# A nanobody against the helices and strands of KhpA

This site on the RNA-binding protein KhpA poses a mixed chemical problem. Nonpolar side chains, exposed backbone groups and charges of both signs lie across its helices and strands, and a binder must repay whatever water it displaces from the polar groups. All structures here are modeled, and every effect on binding is a prediction, not a measurement.

Target: MNVIELTEKIVKSLVQNPEAVTVKEFESDDENTILIQVMVDSDDMGRVIGKQGRTSNAIRTIVRASSYINDNKKIDINFDNF

Starting nanobody: QLQLVETGGGLVKPGGSLRLSCVVSGFNLGYHYMAWVRQAPGKELEWVSDILSYENSIYYADSVKGRFTISTDNAKNTLYLQMSSLKPEDTAVYYCARAIFARGEGYTYWGQGTQVTVSS

The two are predicted to dock like this:
């Protein structure tokens, strides 16, 4: 499971409207970095971020750990809403 | 409506200090990378620093490391740039911006800018 699919699976499990979740990869000038944008329904933004960012930081930790093991790349994730 | 409002610019002598502020409204700045970007006269935009405060991820351009400190006050939804040991080459309009990714990757919203002039 690549980091895009992993991120999507985790985020969809946390939200009330999984149909609105989109996860897109962007190219970075640094070949060793994967840029990921996560968009969710506005009503779900608080769930994905969590209190003081604790949920979003947990997501970043999990995805970075997977990338370290499988791809050995840095991960930068943006969370935003429609 | 999203709004980013910079203050704190001014004229300062070389070696001096200034603190820039950016008051954010319309979104929680802790959710996003918040950046300082500057433009010297006749030059291209130069990324200075950014912070994702909930993750405590902080980055600086090499040209300002050790002299500038980025920070936030999440309760006031305010971004800061403490500038010390200022040089004439730091003269620029300084913008507060919201970024998609760290280190100058993708700006979505901008403030109006505040002028910093470092001159004898």
């Amino acid at each position: 499971m690549n980091v895009i699919e992993l991120t999507e699976k985790i985020v969809k499990s946390l939200v009330q409207n999984p149909e609105a979740v989109t996860v897109k990869e962007f190219e970075s000038d640094d070949e060793n970095t994967i840029l990921i944008q996560v968009m969710v329904d506005s009503d779900d933004m608080g769930r994905v971020i969590g209190k003081q960012g604790r949920t979003s930081n947990a997501i970043r930790t999990i995805v970075r750990a997977s990338s370290y093991i499988n791809d050995n790349k840095k991960i930068d994730i943006n969370f935003d809403n429609f | 409506q999203l709004q980013l409002v910079e203050t704190g610019g001014g004229l300062v002598k070389p070696g001096g200090s200034l603190r820039l502020s950016c008051v954010v409204s319309g979104f929680n700045l802790g959710y996003h990378y918040m950046a300082w970007v500057r433009q010297a006269p006749g030059k291209e935009l130069e990324w200075v620093s950014d912070i994702l405060s909930y993750e405590n991820s902080i980055y600086y351009a090499d040209s300002v490391k050790g002299r500038f400190t980025i920070s936030t006050d999440n309760a006031k939804n305010t971004l800061y740039l403490q500038m010390s040991s200022l040089k004439p080459e730091d003269t620029a309009v300084y913008y507060c911006a919201r970024a998609i990714f760290a280190r100058g990757e993708g700006y979505t919203y901008w403030g109006q800018g505040t002028q910093v002039t470092v001159s004898s």

Numbering runs sequentially along each chain, not by an antibody scheme. Initially, the binder's CDR1 and CDR2 loops face mainly the helices, while CDR3 meets the strands. Each step edits the incumbent, the best binder so far.

## The helical face and the strands

Step 1 changes tyrosine 31 to aspartate and isoleucine 100 to leucine. Tyr31 rests against target Met45 and Ile49, and Ile100 against target Asn78. The variant is predicted to bind more avidly than the start and becomes the incumbent. Asp31 keeps only Ile49, while Leu100 adds target Phe26 and a backbone hydrogen bond to Asn78. Binder Glu55 loses its contact with target Asn57 and its salt bridge to Arg60. Leucine's gains may outweigh these losses, though neither edit is isolated.

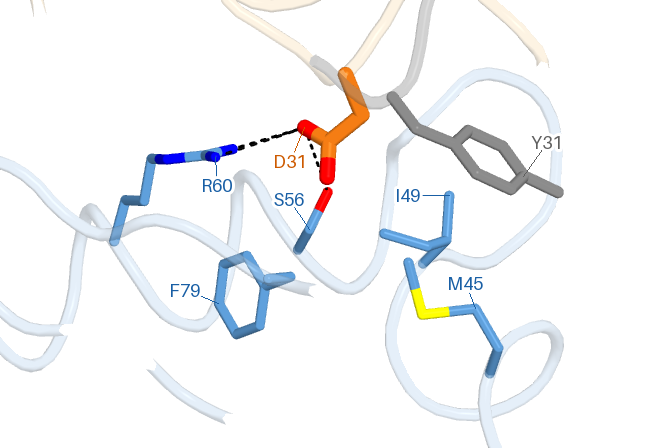
Tyrosine 31 (gray) to aspartate (orange), with target residues including Met45 and Ile49 in blue. In every panel, a dashed line is a polar contact in that particular model; the text goes by what most predictions agree on, which may be fewer bonds.

Step 2 changes aspartate 31 to tyrosine and tyrosine 54 to glutamate. Both old residues touch target Ile49; Tyr54 also covers target Gln52 and Gly53 and makes a backbone hydrogen bond to Asn57. Against the incumbent, the variant ranks far lower for predicted binding. No reliable complex emerges, but since the start accommodates Tyr31, suspicion falls on position 54.

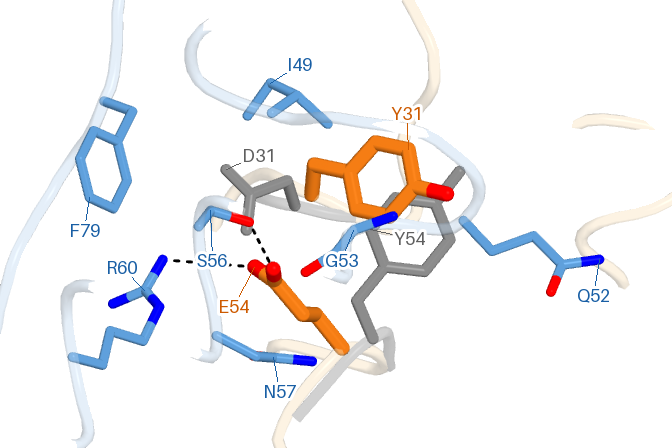
Tyrosine 54 to glutamate and aspartate 31 to tyrosine, near target Ile49, Gln52 and Gly53.

## CDR3 and its neighboring loops

Step 3 changes leucine 100 to threonine and phenylalanine 101 to leucine. Leu100 meets target Phe26 and Asn78, while Phe101 spans target Phe26, Leu35, Ile36 and Asp76 through Asn78. Computed affinity falls sharply. The binder's placement is uncertain, but smaller side chains plausibly cover the strands less well.

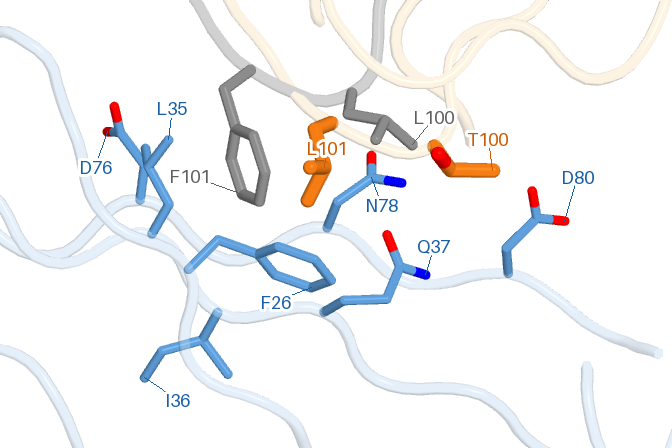
Phenylalanine 101 to leucine and leucine 100 to threonine, near target Phe26, Leu35 and Asn78.

Step 4 changes histidine 32 to tryptophan and phenylalanine 101 to arginine. His32 touches target Asp80, and Phe101 lies across the strands. Predicted binding goes down steeply, with no dependable geometry. Arginine may suit the partly nonpolar patch poorly, or tryptophan may crowd its neighbors.

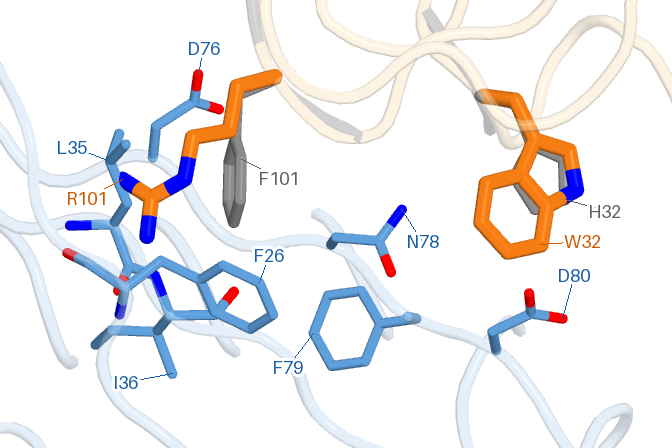
Phenylalanine 101 to arginine and histidine 32 to tryptophan, overlaid on the earlier pose near target Phe26 and Asp80.

Step 5 changes alanine 99 to threonine and leucine 100 to tyrosine. Ala99 grazes target Asn78, to which Leu100 hydrogen-bonds. The variant is expected to bind far more loosely than the incumbent. Its contacts are unresolved, though both edits add bulk that could displace CDR3.

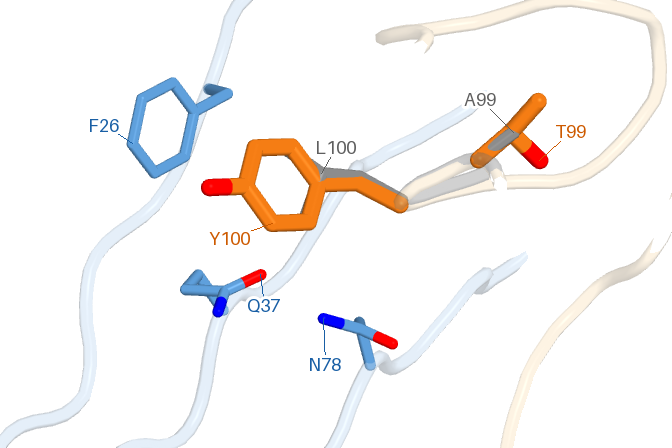
Leucine 100 to tyrosine and alanine 99 to threonine, near target Phe26, Gln37 and Asn78.

Step 6 changes leucine 52 to phenylalanine and serine 57 to threonine. Leu52 brushes target Arg60, and Ser57 has no lasting partner on the target. This binder is predicted to bind far less avidly than the incumbent. It finds no trustworthy placement, and the sparse original contacts do not explain why.

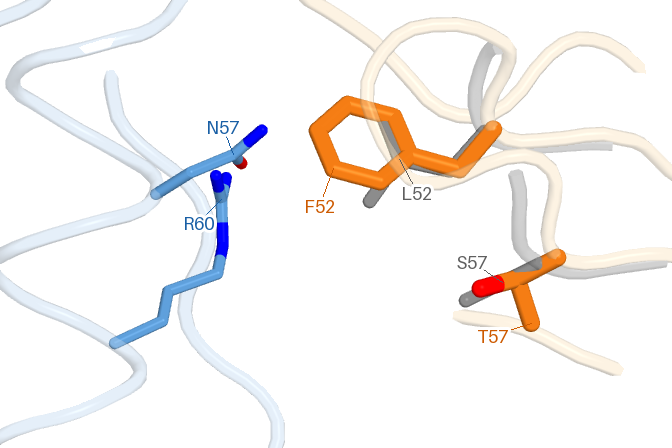
Leucine 52 to phenylalanine and serine 57 to threonine, near target Asn57 and Arg60.

Step 7 changes tyrosine 54 to phenylalanine and phenylalanine 101 to glutamine. The old rings lie against target Ile49 and the strands, respectively. Beside the incumbent, the variant ranks far lower for modeled binding. Its structure is uncertain, but losing a ring at 101 seems more disruptive than losing a hydroxyl at 54.

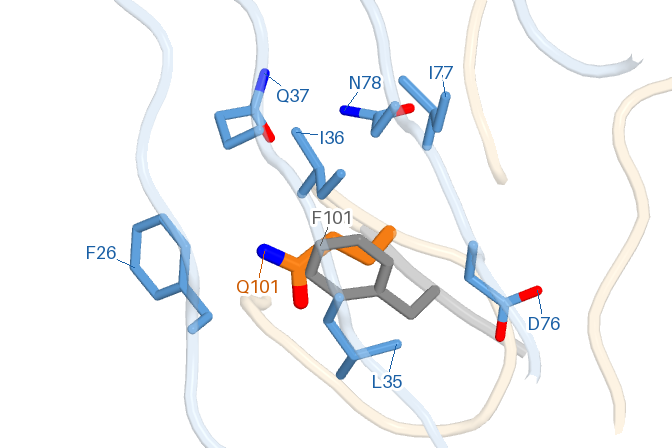
Phenylalanine 101 to glutamine, near target Phe26, Leu35 and Ile36.

Step 8 changes tyrosine 33 to glutamate and alanine 99 to arginine. The old residues only skim target Asp76 and Asn78, respectively. Predicted affinity drops steeply, leaving no credible complex. Glutamate might repel Asp76, and arginine might not fit in alanine's space.

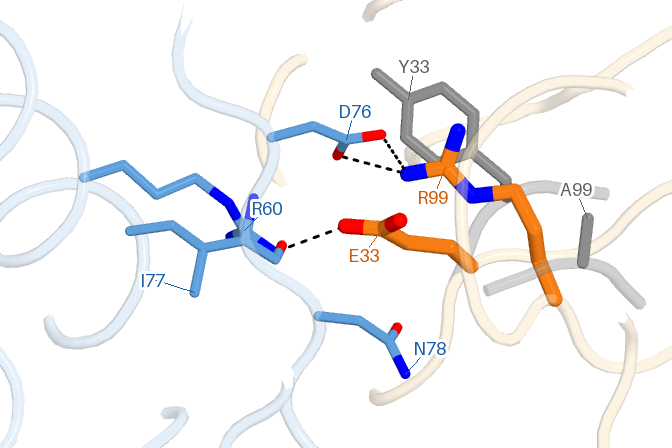
Tyrosine 33 to glutamate and alanine 99 to arginine, near target Asp76 and Asn78.

## The surfaces around target Ile49 and Phe26

Step 9 changes histidine 32 to leucine and tyrosine 54 to threonine. His32 adjoins target Asp80, and Tyr54 covers target Ile49, Gln52 and Gly53. Modeled binding goes far down. The new contacts cannot be read, but threonine may be too short to replace the ring.

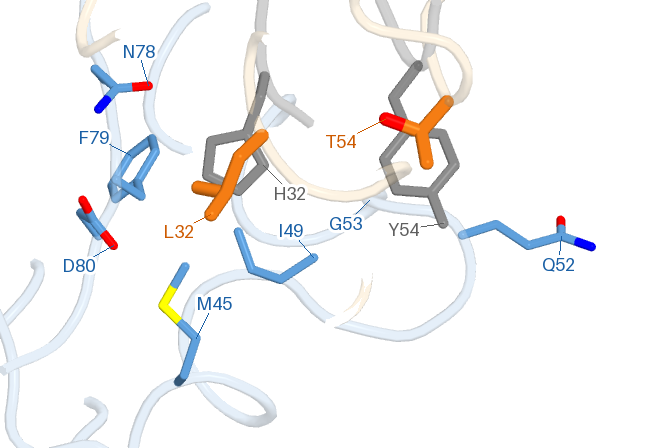
Tyrosine 54 to threonine and histidine 32 to leucine, near target Ile49 and Asp80.

Step 10 changes tyrosine 54 to glutamine and phenylalanine 101 to isoleucine, replacing the rings against target Ile49 and Phe26. The predicted hold is much looser than the incumbent's. No clear arrangement results, perhaps because both patches lose a broad, flat partner together.

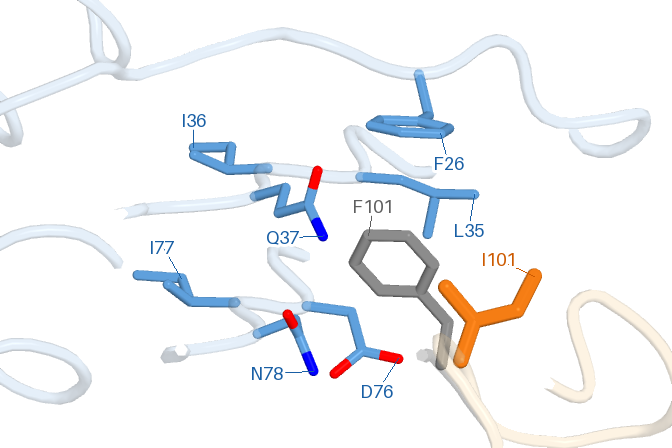
Phenylalanine 101 to isoleucine, overlaid on the earlier pose near target Phe26 and Leu35.

Step 11 changes leucine 52 to aspartate and phenylalanine 101 to valine. Leu52 lightly meets target Arg60, while Phe101 covers the strands. The variant is expected to bind much less avidly than the incumbent, and its position is undefined. Valine probably lacks the ring's reach, although aspartate may share the blame.

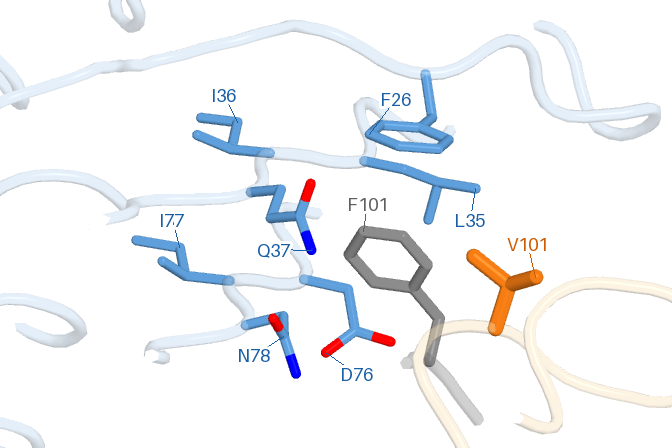
Phenylalanine 101 to valine, overlaid on the earlier pose near target Phe26 and Ile36.

Step 12 changes leucine 100 to tyrosine and glutamate 105 to leucine. Leu100 engages target Phe26 and Asn78, and Glu105 sits near the like charge of target Asp29. The variant ranks below the incumbent for predicted binding. Leu105 settles against target Leu35, but Tyr100 merely grazes target Gln37 and Asn78. Losing Phe26 and the backbone hydrogen bond probably outweighs any relief from repulsion.

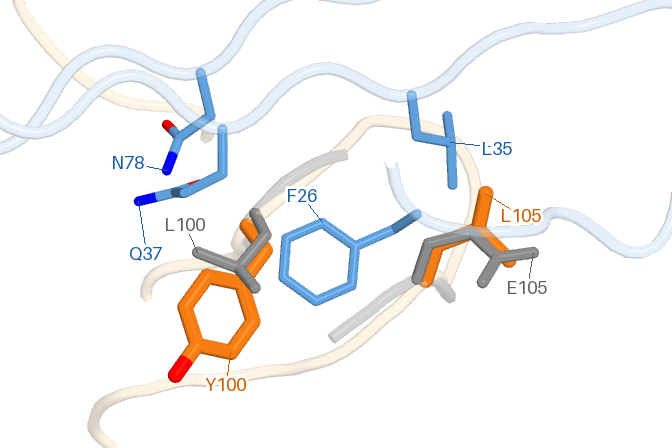
Leucine 100 to tyrosine and glutamate 105 to leucine, near target Phe26, Leu35 and Asn78.

Step 13 changes aspartate 31 to tryptophan and asparagine 56 to glycine. Asp31 touches target Ile49, while Asn56 makes no persistent target contact. Computed affinity rises, and both edits pass into the new incumbent. Trp31 spreads over target Met45, Gly46 and Ile49, and Gly56 remains unengaged. The broad indole plausibly suits this nonpolar helical patch, though glycine could also help the loop turn.

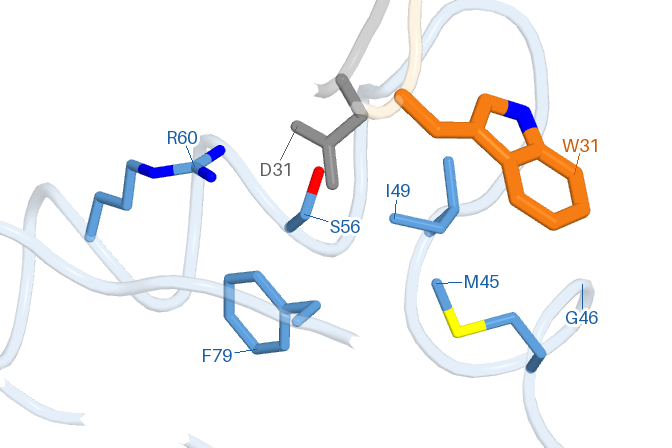
Aspartate 31 to tryptophan, near target Met45, Gly46 and Ile49.

## Charged and aromatic positions across the loops

Step 14 changes tryptophan 31 to phenylalanine and glutamate 55 to arginine. Trp31 covers the helical patch, and Glu55 forms salt bridges with target Arg60 and Arg64. Predicted binding goes down sharply. No convincing complex forms, and placing a positive charge beside those arginines is a likely cause, alongside the smaller ring.

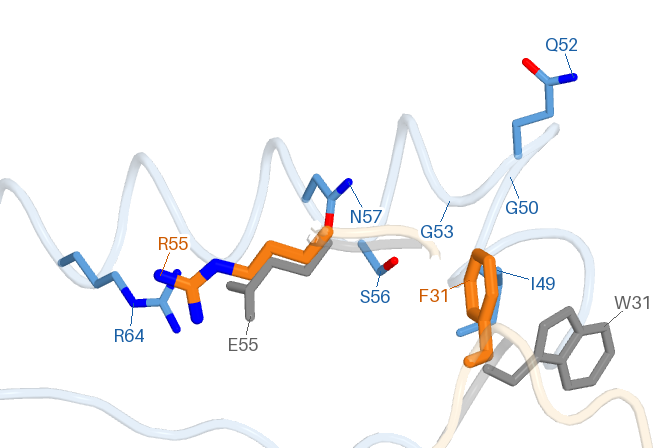
Glutamate 55 to arginine and tryptophan 31 to phenylalanine, overlaid on the earlier pose near target Ile49 and Arg64.

Step 15 changes tyrosine 54 to threonine and phenylalanine 101 to tyrosine. The old rings' partners include target Ile49 and Phe26, respectively. The variant is modeled as far looser than the incumbent. Both of those contacts vanish, as does binder Leu100's backbone bond to target Asn78. Tyr101 hydrogen-bonds to the backbone of target Ile36, and binder Glu105 to target Ser28, while binder Glu55 meets target Asn57. These gains apparently cannot repay the losses.

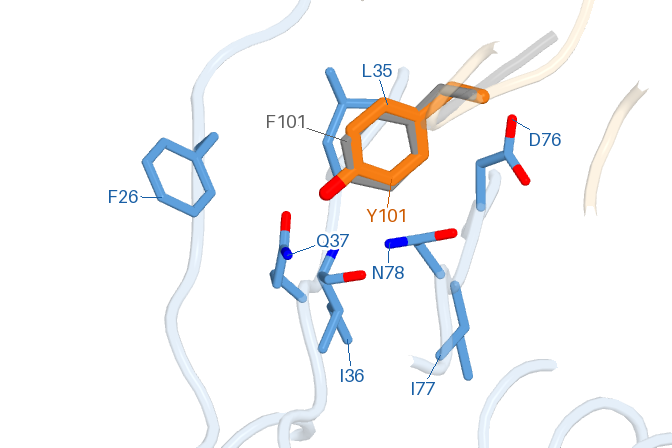
Phenylalanine 101 to tyrosine, near target Phe26 and Ile36.

Step 16 changes tryptophan 31 to asparagine and phenylalanine 101 to isoleucine, replacing the rings over target Met45 and the strands. This binder is predicted to bind far less avidly than the incumbent. Its orientation is unsettled, and reduced nonpolar coverage is a reasonable explanation.

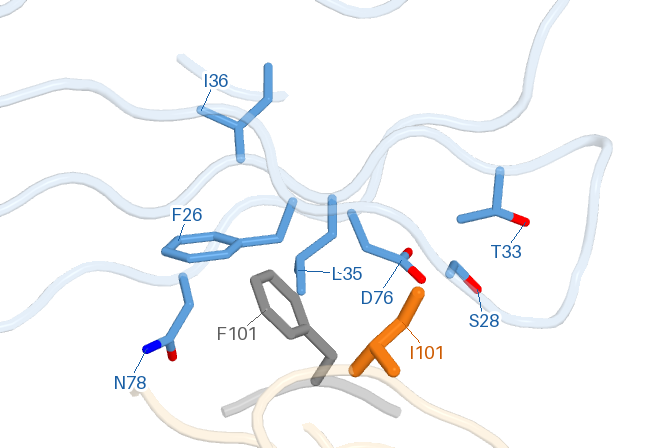
Phenylalanine 101 to isoleucine, near target Phe26, Leu35 and Asn78.

Step 17 changes leucine 52 to asparagine and tyrosine 54 to glutamate. Leu52 brushes target Arg60, and Tyr54 covers target Ile49, Gln52 and Gly53. Against the incumbent, the variant ranks far lower for computed binding. Asn52 has no steady partner. Glu54 keeps Ile49, hydrogen-bonds to target Ser56 and pairs with Arg60, but leaves Gln52 and Gly53. Binder Leu100 and Ala102 also lose their backbone bonds to the target, suggesting that a new salt bridge cannot offset a poorer overall fit.

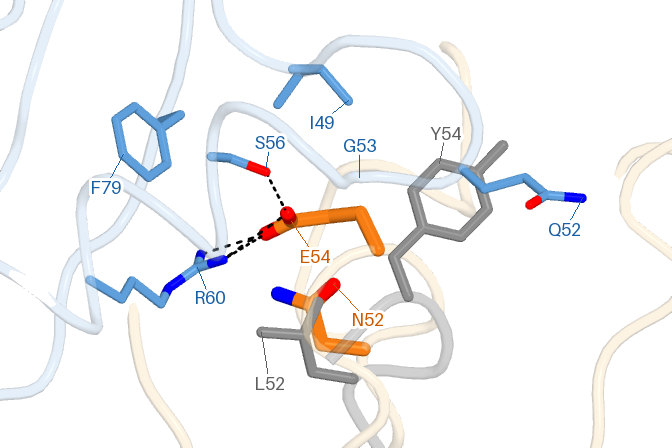
Tyrosine 54 to glutamate and leucine 52 to asparagine, near target Ile49, Ser56 and Arg60.

Step 18 changes leucine 52 to asparagine and glutamate 105 to valine. Leu52 skims target Arg60, and Glu105 lies near target Asp29. Predicted affinity rises, and both edits are kept. Asn52 grazes Arg60, and Val105 grazes target Leu35. Binder Leu100 regains target Phe26, while binder Glu55 leans against Arg60, though it also nears the like charge of target Asp76. Relief from repulsion with Asp29 is a plausible cause, but the edits are not separated.

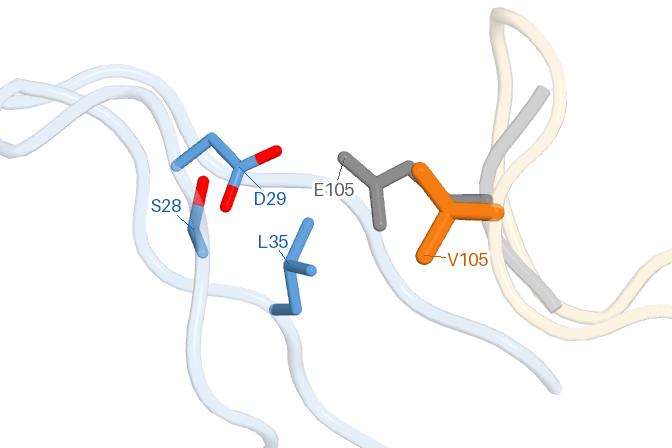
Glutamate 105 to valine, near target Ser28, Asp29 and Leu35.

## The whole interface

The best design overall comes from step 18 and carries Trp31, Asn52, Gly56, Leu100 and Val105. It is predicted to bind far better than the start, with a confidently modeled interface.

Final nanobody: QLQLVETGGGLVKPGGSLRLSCVVSGFNLGWHYMAWVRQAPGKELEWVSDINSYEGSIYYADSVKGRFTISTDNAKNTLYLQMSSLKPEDTAVYYCARALFARGVGYTYWGQGTQVTVSS

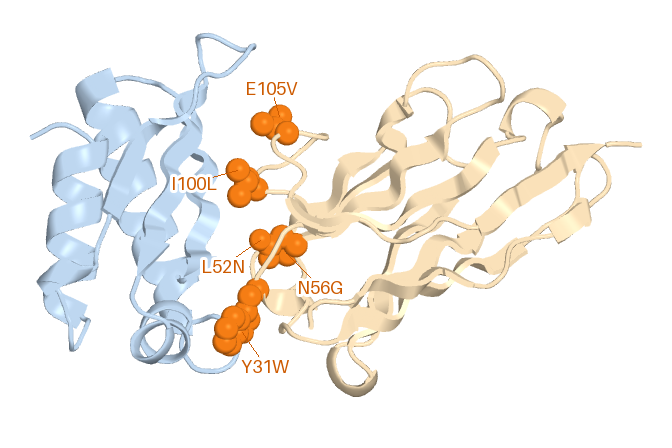
The final complex, with the target pale blue, the binder pale orange and side chains that differ from the start as orange spheres.

On the helical side, the predictions favor a broad aromatic at binder position 31, over target Met45, Gly46 and Ile49. They also favor tyrosine at 54, against target Ile49, Gln52 and Gly53, and an acid at 55 for target Arg60 and Arg64.

Along the strands, they favor leucine at binder position 100 and phenylalanine at 101, both reaching target Phe26. Backbone hydrogen bonds join binder Leu100 to target Asn78 and binder Ala102 to target Asp76, while binder Arg98 pairs with target Asp80. An uncharged residue at 105 appears to suit the neighborhood of target Asp29.

The predictions disfavor removing the ring at 54, reversing the charge at 55, enlarging 99 or 100, and replacing Phe101, even with tyrosine. Because the edits come in pairs, each preference remains an inference.